# Nanobody substitutions against an Azospirillum TetR family regulator

The target is a TetR family transcriptional regulator from Azospirillum.

Target sequence: MENSVRSERTRNAVLQAALTIIARDGPGRLTLDAIVKESGMSKGALLHHFRNKSAVLAALLAFQTEQFEEASRHFLAEHENALAYPQLAAQIDTLRQTLTRQRAIAFAVFAVVADNPDLLSSAREHSAGTVAKMKAEATDPDLALLRWAAARGLAVTELLGMCPLSQEDRDRLFDRLFDDDRWTGCQSSTL

Starting nanobody, numbered sequentially along the chain: QVQLQESGGGLVQAGGSLRLSCAASGTIGSVGYMGWYRQAPGKEREFVATITRGGRTNYADSVKGRFTISRDNAKNTVYLQMNSLKPEDTAVYYCAVIRLSGGPKTYWGQGTQVTVSS

A model of the two together, with the target as the first chain:
């Protein structure tokens, strides 16, 4: 019990050090030695938890997935009963929120792709579960998926630094993507 | 910066009716959803009804057919007509407004007491 609490604290310290290094110096500067310097732990303690850089990146991806799921669960706890399509709304709002927390997590995903893209399969499986929920609640599943894909495109392109849109444009588009009333086709024939 | 003022609560006998209203003021911007929640003593706050700017409604199963939500967009006011009231409807009723601009944010009123006597 005390050993597992100390072990979890050590893992969390490693992940926070890694995120700090990625945010400050970029993902190319992430090394086990940099983590040792940033966290102040011994190299032996680090290696007990993470055999190599790939293991740290896998844990960062798992951490990012959990942060996204927590934000989505928080949205659902607050709004679920008030909305016609709560799963879609949670995805759109959570994607919007990533624009405020962004760089280290996005760069960690890039580091995973460069290092070991097979680690992305777990994230795809989590996304597939979310897609299934959005389709099940929607009266027009294809329209729900188009709205979701547009929100995802806005978020990802901005996090990559590739989005040519102003912040005002992005805010307006997210407001529109979120607002069910702007998508009357989702309501079958009512116009 | 959104202020909500509920009115219309009170004491009523079972089978009776009440009409709640809630006016939103301040820096409102684009008000998306307006609605009602309630909280009975010792229980969690629960969803009652919502209405969008376009008039789409959603109701908790426990109030369907008895409660009707409506809104006046020009006055930024939402109404809850409560018919066939039961003692289990006794609660503090809270107005909620979800402003959409810049991400959804919920604003709450101070609540109005509804008491249904048997």
């Amino acid at each position: 019990m005390e050993n597992s609490v100390r072990s979890e604290r050590t893992r969390n310290a490693v992940l926070q050090a890694a995120l700090t290094i990625i945010a400050r110096d970029g993902p190319g500067r992430l090394t086990l030695d940099a983590i040792v310097k940033e966290s102040g732990m011994s190299k032996g303690a680090l290696l007990h938890h993470f055999r190599n850089k790939s293991a740290v990146l896998a844990a960062l991806l798992a951490f990012q997935t959990e942060q996204f799921e927590e934000a989505s669960r928080h949205f659902l706890a607050e709004h679920e009963n008030a909305l016609a399509y709560p799963q879609l709304a949670a995805q759109i709002d959570t994607l919007r929120q990533t624009l405020t927390r962004q760089r280290a997590i996005a760069f960690a995903v890039f580091a995973v792709v460069a290092d070991n893209p097979d680690l992305l399969s777990s994230a795809r499986e989590h996304s597939a579960g979310t897609v299934a929920k959005m389709k099940a609640e929607a009266t027009d599943p294809d329209l729900a998926l188009l709205r979701w894909a547009a929100a995802r495109g806005l978020a990802v392109t901005e996090l990559l630094g590739m989005c040519p849109l102003s912040q005002e444009d992005r805010d307006r588009l997210f407001d529109r993507l979120f607002d069910d009333d702007r998508w009357t086709g989702c309501q079958s024939s009512t116009l | 910066q959104v202020q909500l003022q509920e009115s219309g609560g009170g004491l009523v006998q079972a089978g009776g009716s009440l009409r709640l209203s809630c006016a939103a003021s301040g820096t409102i911007g684009s008000v998306g959803y307006m609605g009602w929640y309630r909280q009975a003593p010792g229980k969690e706050r629960e969803f009652v009804a919502t209405i969008t700017r376009g008039g789409r409604t959603n109701y908790a199963d426990s109030v369907k057919g008895r409660f009707t939500i409506s809104r006046d967009n020009a006055k930024n006011t939402v109404y809850l007509q409560m018919n066939s009231l039961k003692p289990e409807d006794t609660a503090v009723y809270y107005c909620a407004v979800i402003r959409l601009s810049g991400g959804p944010k919920t604003y709450w009123g101070q609540g109005t007491q509804v008491t249904v006597s048997s």

All structures and changes in binding described here are computed predictions, not measurements.

## CDR2 and the neighbouring loops

Q: What does serine in place of Thr52, in the nanobody's CDR2, do to binding?

A: The mutant is predicted to bind more tightly and becomes the template, the design that receives further substitutions. Both side chains hydrogen-bond to the target's Asp181. The hydroxyl seems sufficient, but the contacts do not explain why losing the methyl group helps.

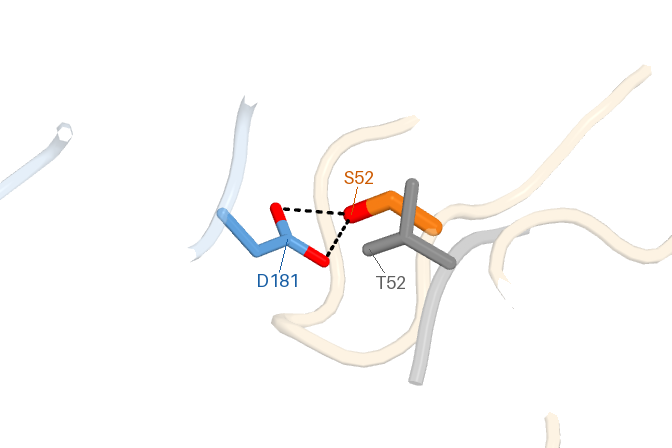
Serine in place of Thr52 beside Asp181, with the old side chain gray, the new one orange and target residues blue. These views use one predicted model apiece and draw its polar contacts as dashes; the text goes by what most predictions agree on, which may be fewer bonds.

Q: What follows from glutamate in place of Tyr33, in CDR1?

A: Predicted binding is far weaker, and the template stays. Tyr33 lies against the target's Ala82 and Leu83 and hydrogen-bonds to Asp180, whereas the mutant cannot be placed reliably. Glutamate probably suffers from lacking the ring and bringing negative charge toward an aspartate.

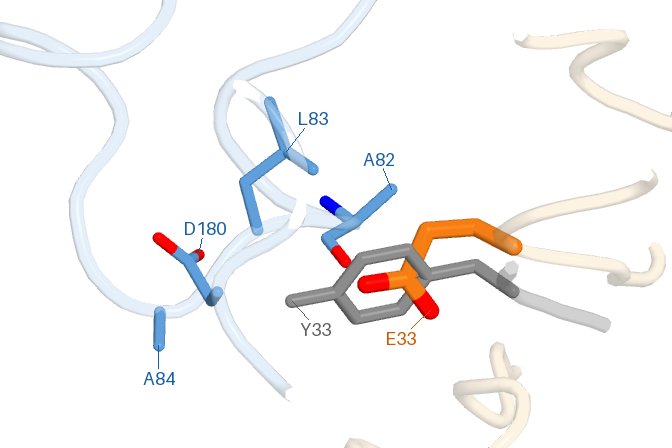
Glutamate in place of Tyr33, with target residues Ala82, Leu83, Ala84 and Asp180.

Q: How does the nanobody fare with phenylalanine in place of Tyr33, plus serine in place of Gly102 and asparagine in place of Gly103 in CDR3?

A: It is predicted to bind far more weakly and is dropped. No trustworthy binding arrangement emerges. Phenylalanine lacks the hydroxyl that reaches the target's Asp180, and replacing the glycines may disturb Gly102's backbone hydrogen bond to Asp175. Any of these substitutions could be responsible.

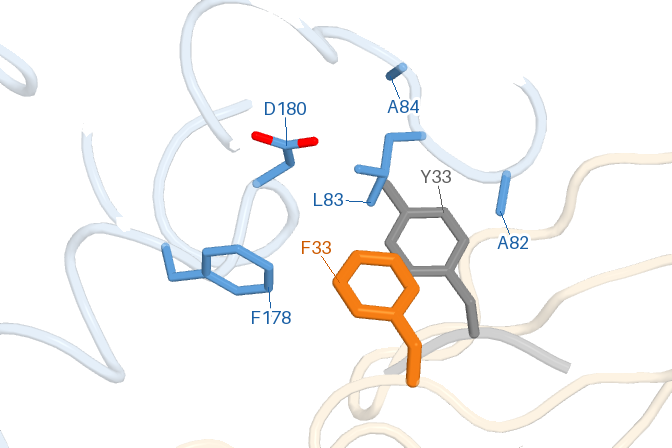
Phenylalanine in place of Tyr33, with target residues Ala82, Leu83, Ala84, Phe178 and Asp180.

Q: What about methionine in place of Asn58, in CDR2?

A: Predicted binding is essentially unchanged, so the template is kept. Asn58 hydrogen-bonds to the backbone of the target's Asn81, while methionine only grazes Asn81 and Leu83. The nanobody's Arg56 also loses its salt bridge to Asp181. Apparently neither polar link is essential.

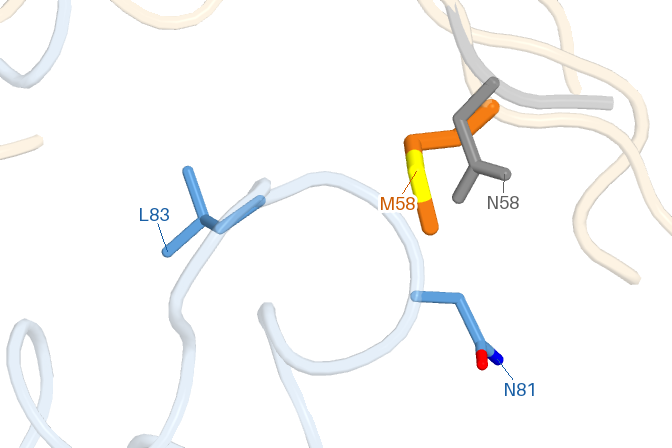
Methionine in place of Asn58, near target residues Asn81 and Leu83.

Q: What is the effect of methionine in place of Tyr33?

A: This mutant is predicted to bind more weakly and is set aside. Methionine just brushes the target's Ala82, giving up tyrosine's contacts with Leu83 and Asp180. The nanobody's Thr50 also loses its hydrogen bond to the Ala82 backbone. Hydrophobicity alone seems insufficient here.

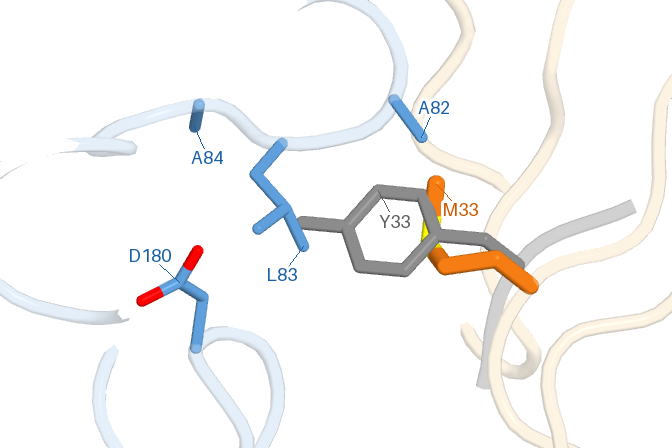
Methionine in place of Tyr33, with target residues Ala82, Leu83, Ala84 and Asp180.

## CDR3 and the target's helices

Q: How does proline in place of Gly103 affect binding?

A: The prediction is weaker binding, and the template stands. Gly103 lightly touches the target's Asp93, Arg96 and Asp175, but proline makes no lasting contact. Although neighbouring Gly102 gains a backbone hydrogen bond to Arg96, proline may restrict a loop shape that glycine permits.

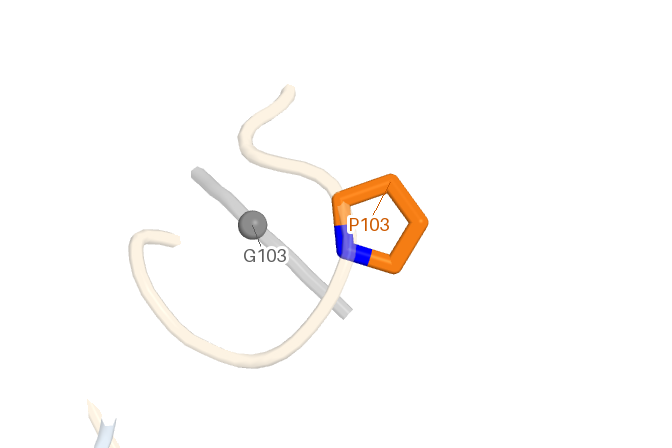
Proline in place of Gly103, with the old binder overlaid on the new pose and no target residue near enough to draw.

Q: What comes of combining isoleucine in place of Arg56, lysine in place of Ser101 and valine in place of Pro104?

A: The mutant is predicted to bind more tightly and takes over as the template. Position 56 trades its salt bridge with the target's Asp181 for packing against Asp180 and Thr184. Lys101 rests on Asp175, which serine only skims. Val104 keeps proline's contacts with Phe75 and Phe178 and exchanges Asp93 for His79.

Elsewhere, the nanobody's Asn58 gains a hydrogen bond to the Ala82 backbone, and its Leu100 leaves Asp179. Closer packing may explain the gain, but no single substitution can be credited.

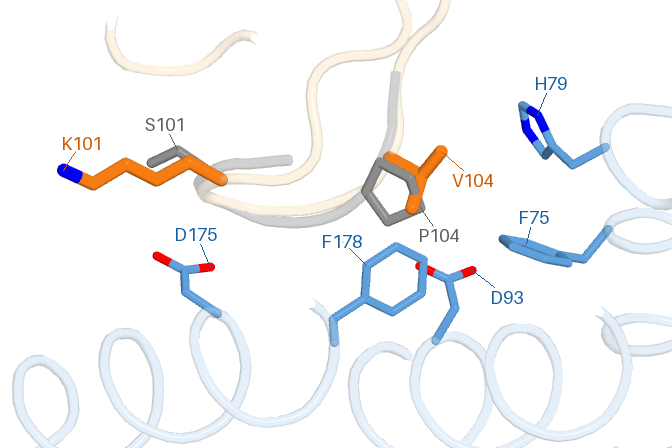
Valine in place of Pro104 and lysine in place of Ser101, with target residues Phe75, His79, Asp93, Asp175 and Phe178.

## The target's Ala82 loop and Asp181

Q: What happens with aspartate in place of Tyr33, threonine in place of Gly54 and alanine in place of Gly102?

A: Binding is predicted to be much weaker, and the mutant is discarded. Its position on the target is too uncertain for contacts to be read. In the template, Tyr33 links the target's Leu83, Ala84 backbone and Asp180, while the backbones of Gly54 and Gly102 hydrogen-bond to Asp181 and Asp175, respectively. An acid at 33 is suspect, given the glutamate result, but the glycine substitutions may contribute.

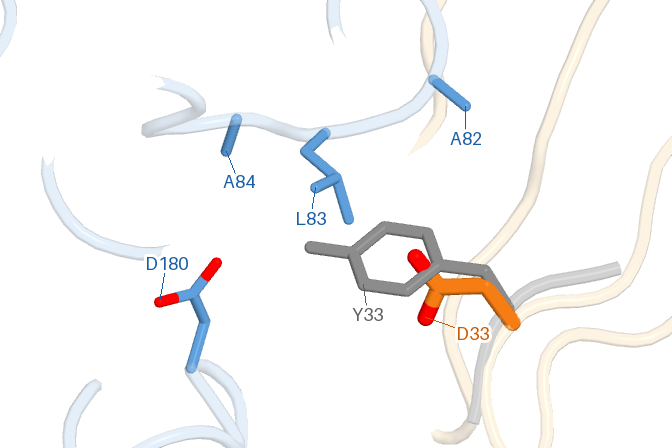
Aspartate in place of Tyr33, with target residues Ala82, Leu83, Ala84 and Asp180.

Q: What results from lysine in place of Arg53, proline in place of Asn58 and serine in place of Lys101?

A: Tighter binding is predicted, making this the new template. Pro58 packs against the target's Ala82 and Leu83, replacing asparagine's hydrogen bond with a ring plausibly suited to these nonpolar residues. Position 53 keeps its backbone hydrogen bond to Asp181, and position 101 still rests on Asp175.

The nanobody's Val31 also settles against Phe178 and Asp179, and Ile56 against Asp181, while Val104 leaves Phe178. This mutant alone cannot show which substitution matters.

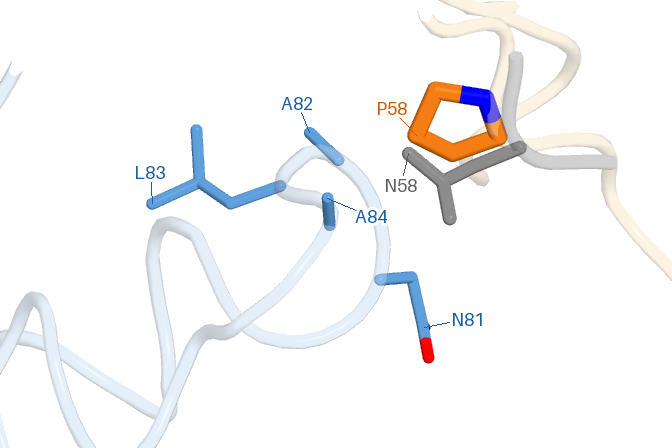
Proline in place of Asn58, with target residues Asn81, Ala82, Leu83 and Ala84.

Q: And methionine in place of Pro58?

A: The nanobody is predicted to bind more weakly, so proline stays. Methionine lies against the target's Leu83 and Ala84 instead of Ala82 and Leu83. The recently gained contacts of Val31 and Ile56 disappear, and Val104 returns to Phe178. Since methionine and asparagine fare alike earlier, proline's compact, rigid ring probably helps seat the nanobody.

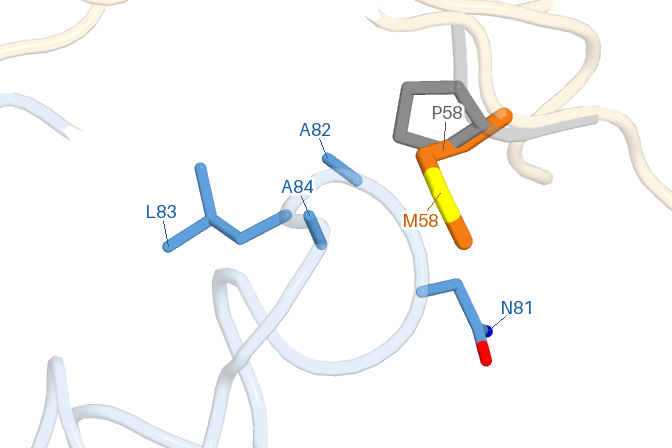
Methionine in place of Pro58, with target residues Asn81, Ala82, Leu83 and Ala84.

## Around the target's Asp175 and Phe178

Q: What changes with asparagine in place of Gly32, arginine in place of Lys53 and lysine in place of Ser101?

A: Predicted binding stays about level, and the template is retained. Position 32 has no stable target contact either way, and Arg53 keeps the backbone hydrogen bond to Asp181. Lys101 adds a salt bridge to the target's Asp175, and Val104 regains Phe178, without net benefit. Unless effects cancel, positions 53 and 101 accept either residue, which further suggests that Pro58 accounts for the earlier gain.

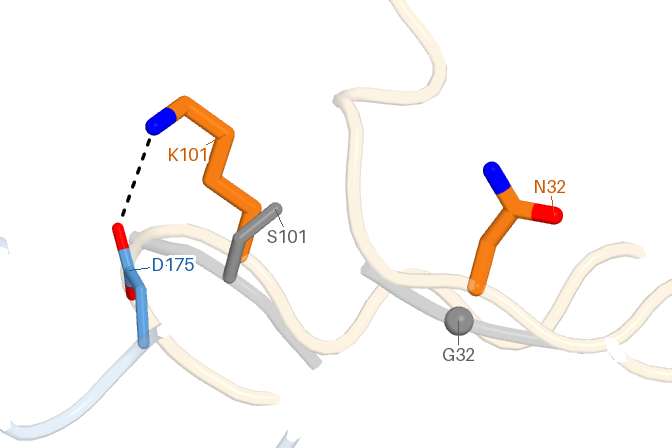
Lysine in place of Ser101 and asparagine in place of Gly32, with the target's Asp175.

Q: How do threonine in place of Val31, alanine in place of Gly102 and phenylalanine in place of Gly103 act together?

A: They yield a mutant predicted to bind more weakly, which is not kept. Thr31 retains the target's Asp179 but swaps Phe178 for Asp175. Ala102 loses the backbone hydrogen bond to Asp175, and Phe103, despite its size, merely grazes Arg96, as glycine does. The nanobody's Ser101 leaves Asp175, while Leu100 gains Leu83. A loosened hold by CDR3 is plausible, though the causes cannot be separated.

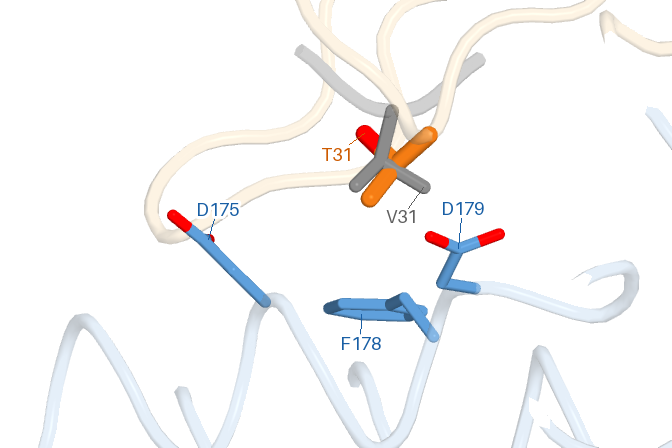
Threonine in place of Val31, with target residues Asp175, Phe178 and Asp179.

Q: What does valine in place of Leu100 do?

A: It weakens predicted binding, so leucine remains. Valine still touches the target's Phe178, but the backbone hydrogen bond to Arg96 is lost. Val31 leaves Phe178 and Asp179, Ile56 leaves Asp181, and Val104 gains Phe178. The shorter side chain, branched close to the backbone, may change how CDR3 sits.

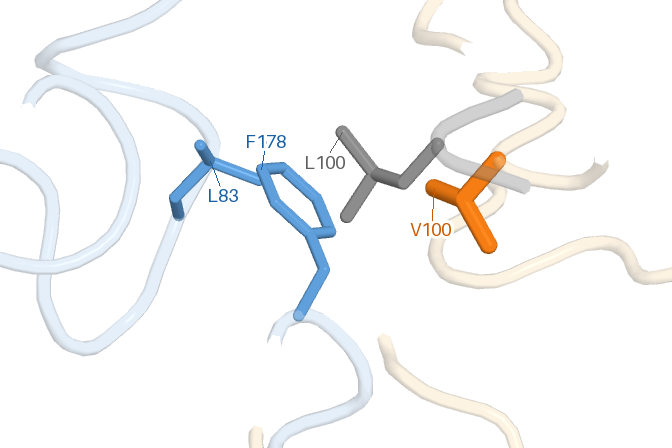
Valine in place of Leu100, with target residues Leu83 and Phe178.

## Between the target's Leu83 and Asp180

Q: What is the outcome of arginine in place of Tyr33, proline in place of Ile56 and methionine in place of Ser101?

A: The mutant is predicted to bind far more weakly, and the template holds. The nanobody shifts on the target. Arg33 hydrogen-bonds to the backbone of the target's Ala82 and lies against Leu83 and Ala84, but misses Asp180 despite its positive charge. Pro56 moves from Asp180 and Asp181 to Ala84 and Tyr85, and Met101 only brushes Asp175 and Phe178.

Val31 and the framework's Phe47 lose packing, while Leu100 and Val104 gain some. Losing hold of Asp180 may matter, but no substitution is isolated.

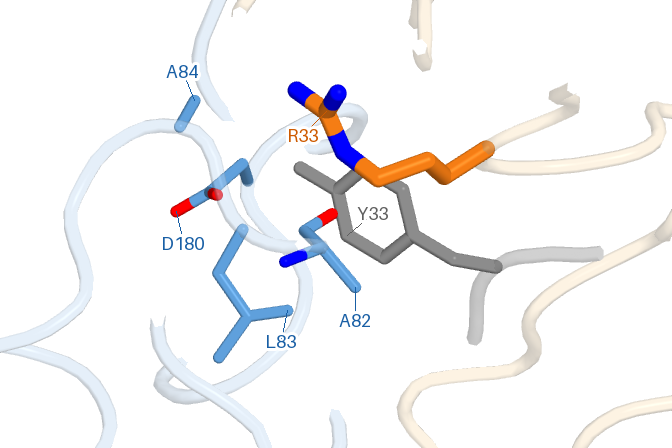
Arginine in place of Tyr33, with target residues Ala82, Leu83, Ala84 and Asp180.

Q: What about leucine in place of Tyr33, lysine in place of Gly54 and valine in place of Ile98?

A: Much weaker binding is predicted, leaving the template unchanged. Leu33 loses tyrosine's hydrogen bonds and scarcely reaches the target's Ala82 and Leu83. Val98 gives up isoleucine's light contact with His79 and Ala82. Lys54 engages Asp181 more extensively than glycine, yet Ile56 leaves that residue, and Val31 yields Phe178 to Val104 and leaves Asp179. Losing tyrosine is a likely cause, although the other substitutions may share responsibility.

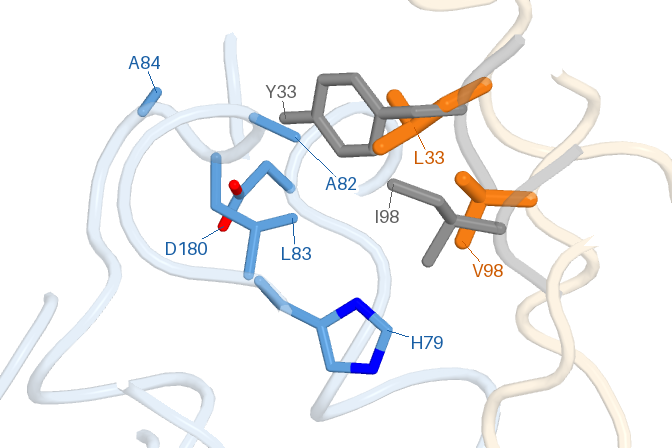
Leucine in place of Tyr33 and valine in place of Ile98, with target residues His79, Ala82, Leu83, Ala84 and Asp180.

## What the target favors

The best design carries Ser52, Lys53, Ile56, Pro58 and Val104. It is predicted to bind far more tightly than the starting nanobody, with a confidently modelled interface.

Final sequence: QVQLQESGGGLVQAGGSLRLSCAASGTIGSVGYMGWYRQAPGKEREFVATISKGGITPYADSVKGRFTISRDNAKNTVYLQMNSLKPEDTAVYYCAVIRLSGGVKTYWGQGTQVTVSS

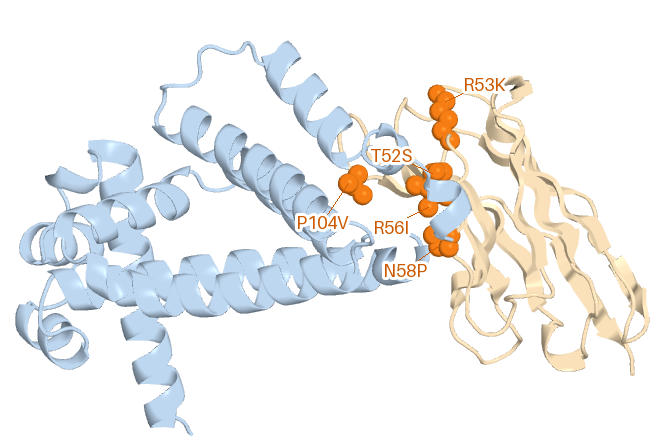
The whole final complex, with the target pale blue, the binder pale orange and side chains that differ from the start as orange spheres.

The predictions favor tyrosine at nanobody position 33, where a ring and hydroxyl join the target's Leu83, Ala84 and Asp180. Beside it, they favor proline at 58 against Ala82 and Leu83, with Phe47 and Thr50 also contacting Ala82. The target's Asp181 is best met by serine at 52 and the backbone of positions 53 and 54.

Along the helices, the favored design places Leu100 and Val31 against the target's Phe178 and bonds the backbones of Leu100 and Gly102 to Arg96 and Asp175, respectively. Nonpolar Ile56 and Val104 also fit, though they are supported only as part of a combination.

The predictions argue against replacing Tyr33, shortening Leu100 or putting proline at 103, and more tentatively against other changes to Gly102 and Gly103. Although the target's surface is rich in aspartate, close packing and well-placed hydrogen bonds appear to count for more than added positive charge.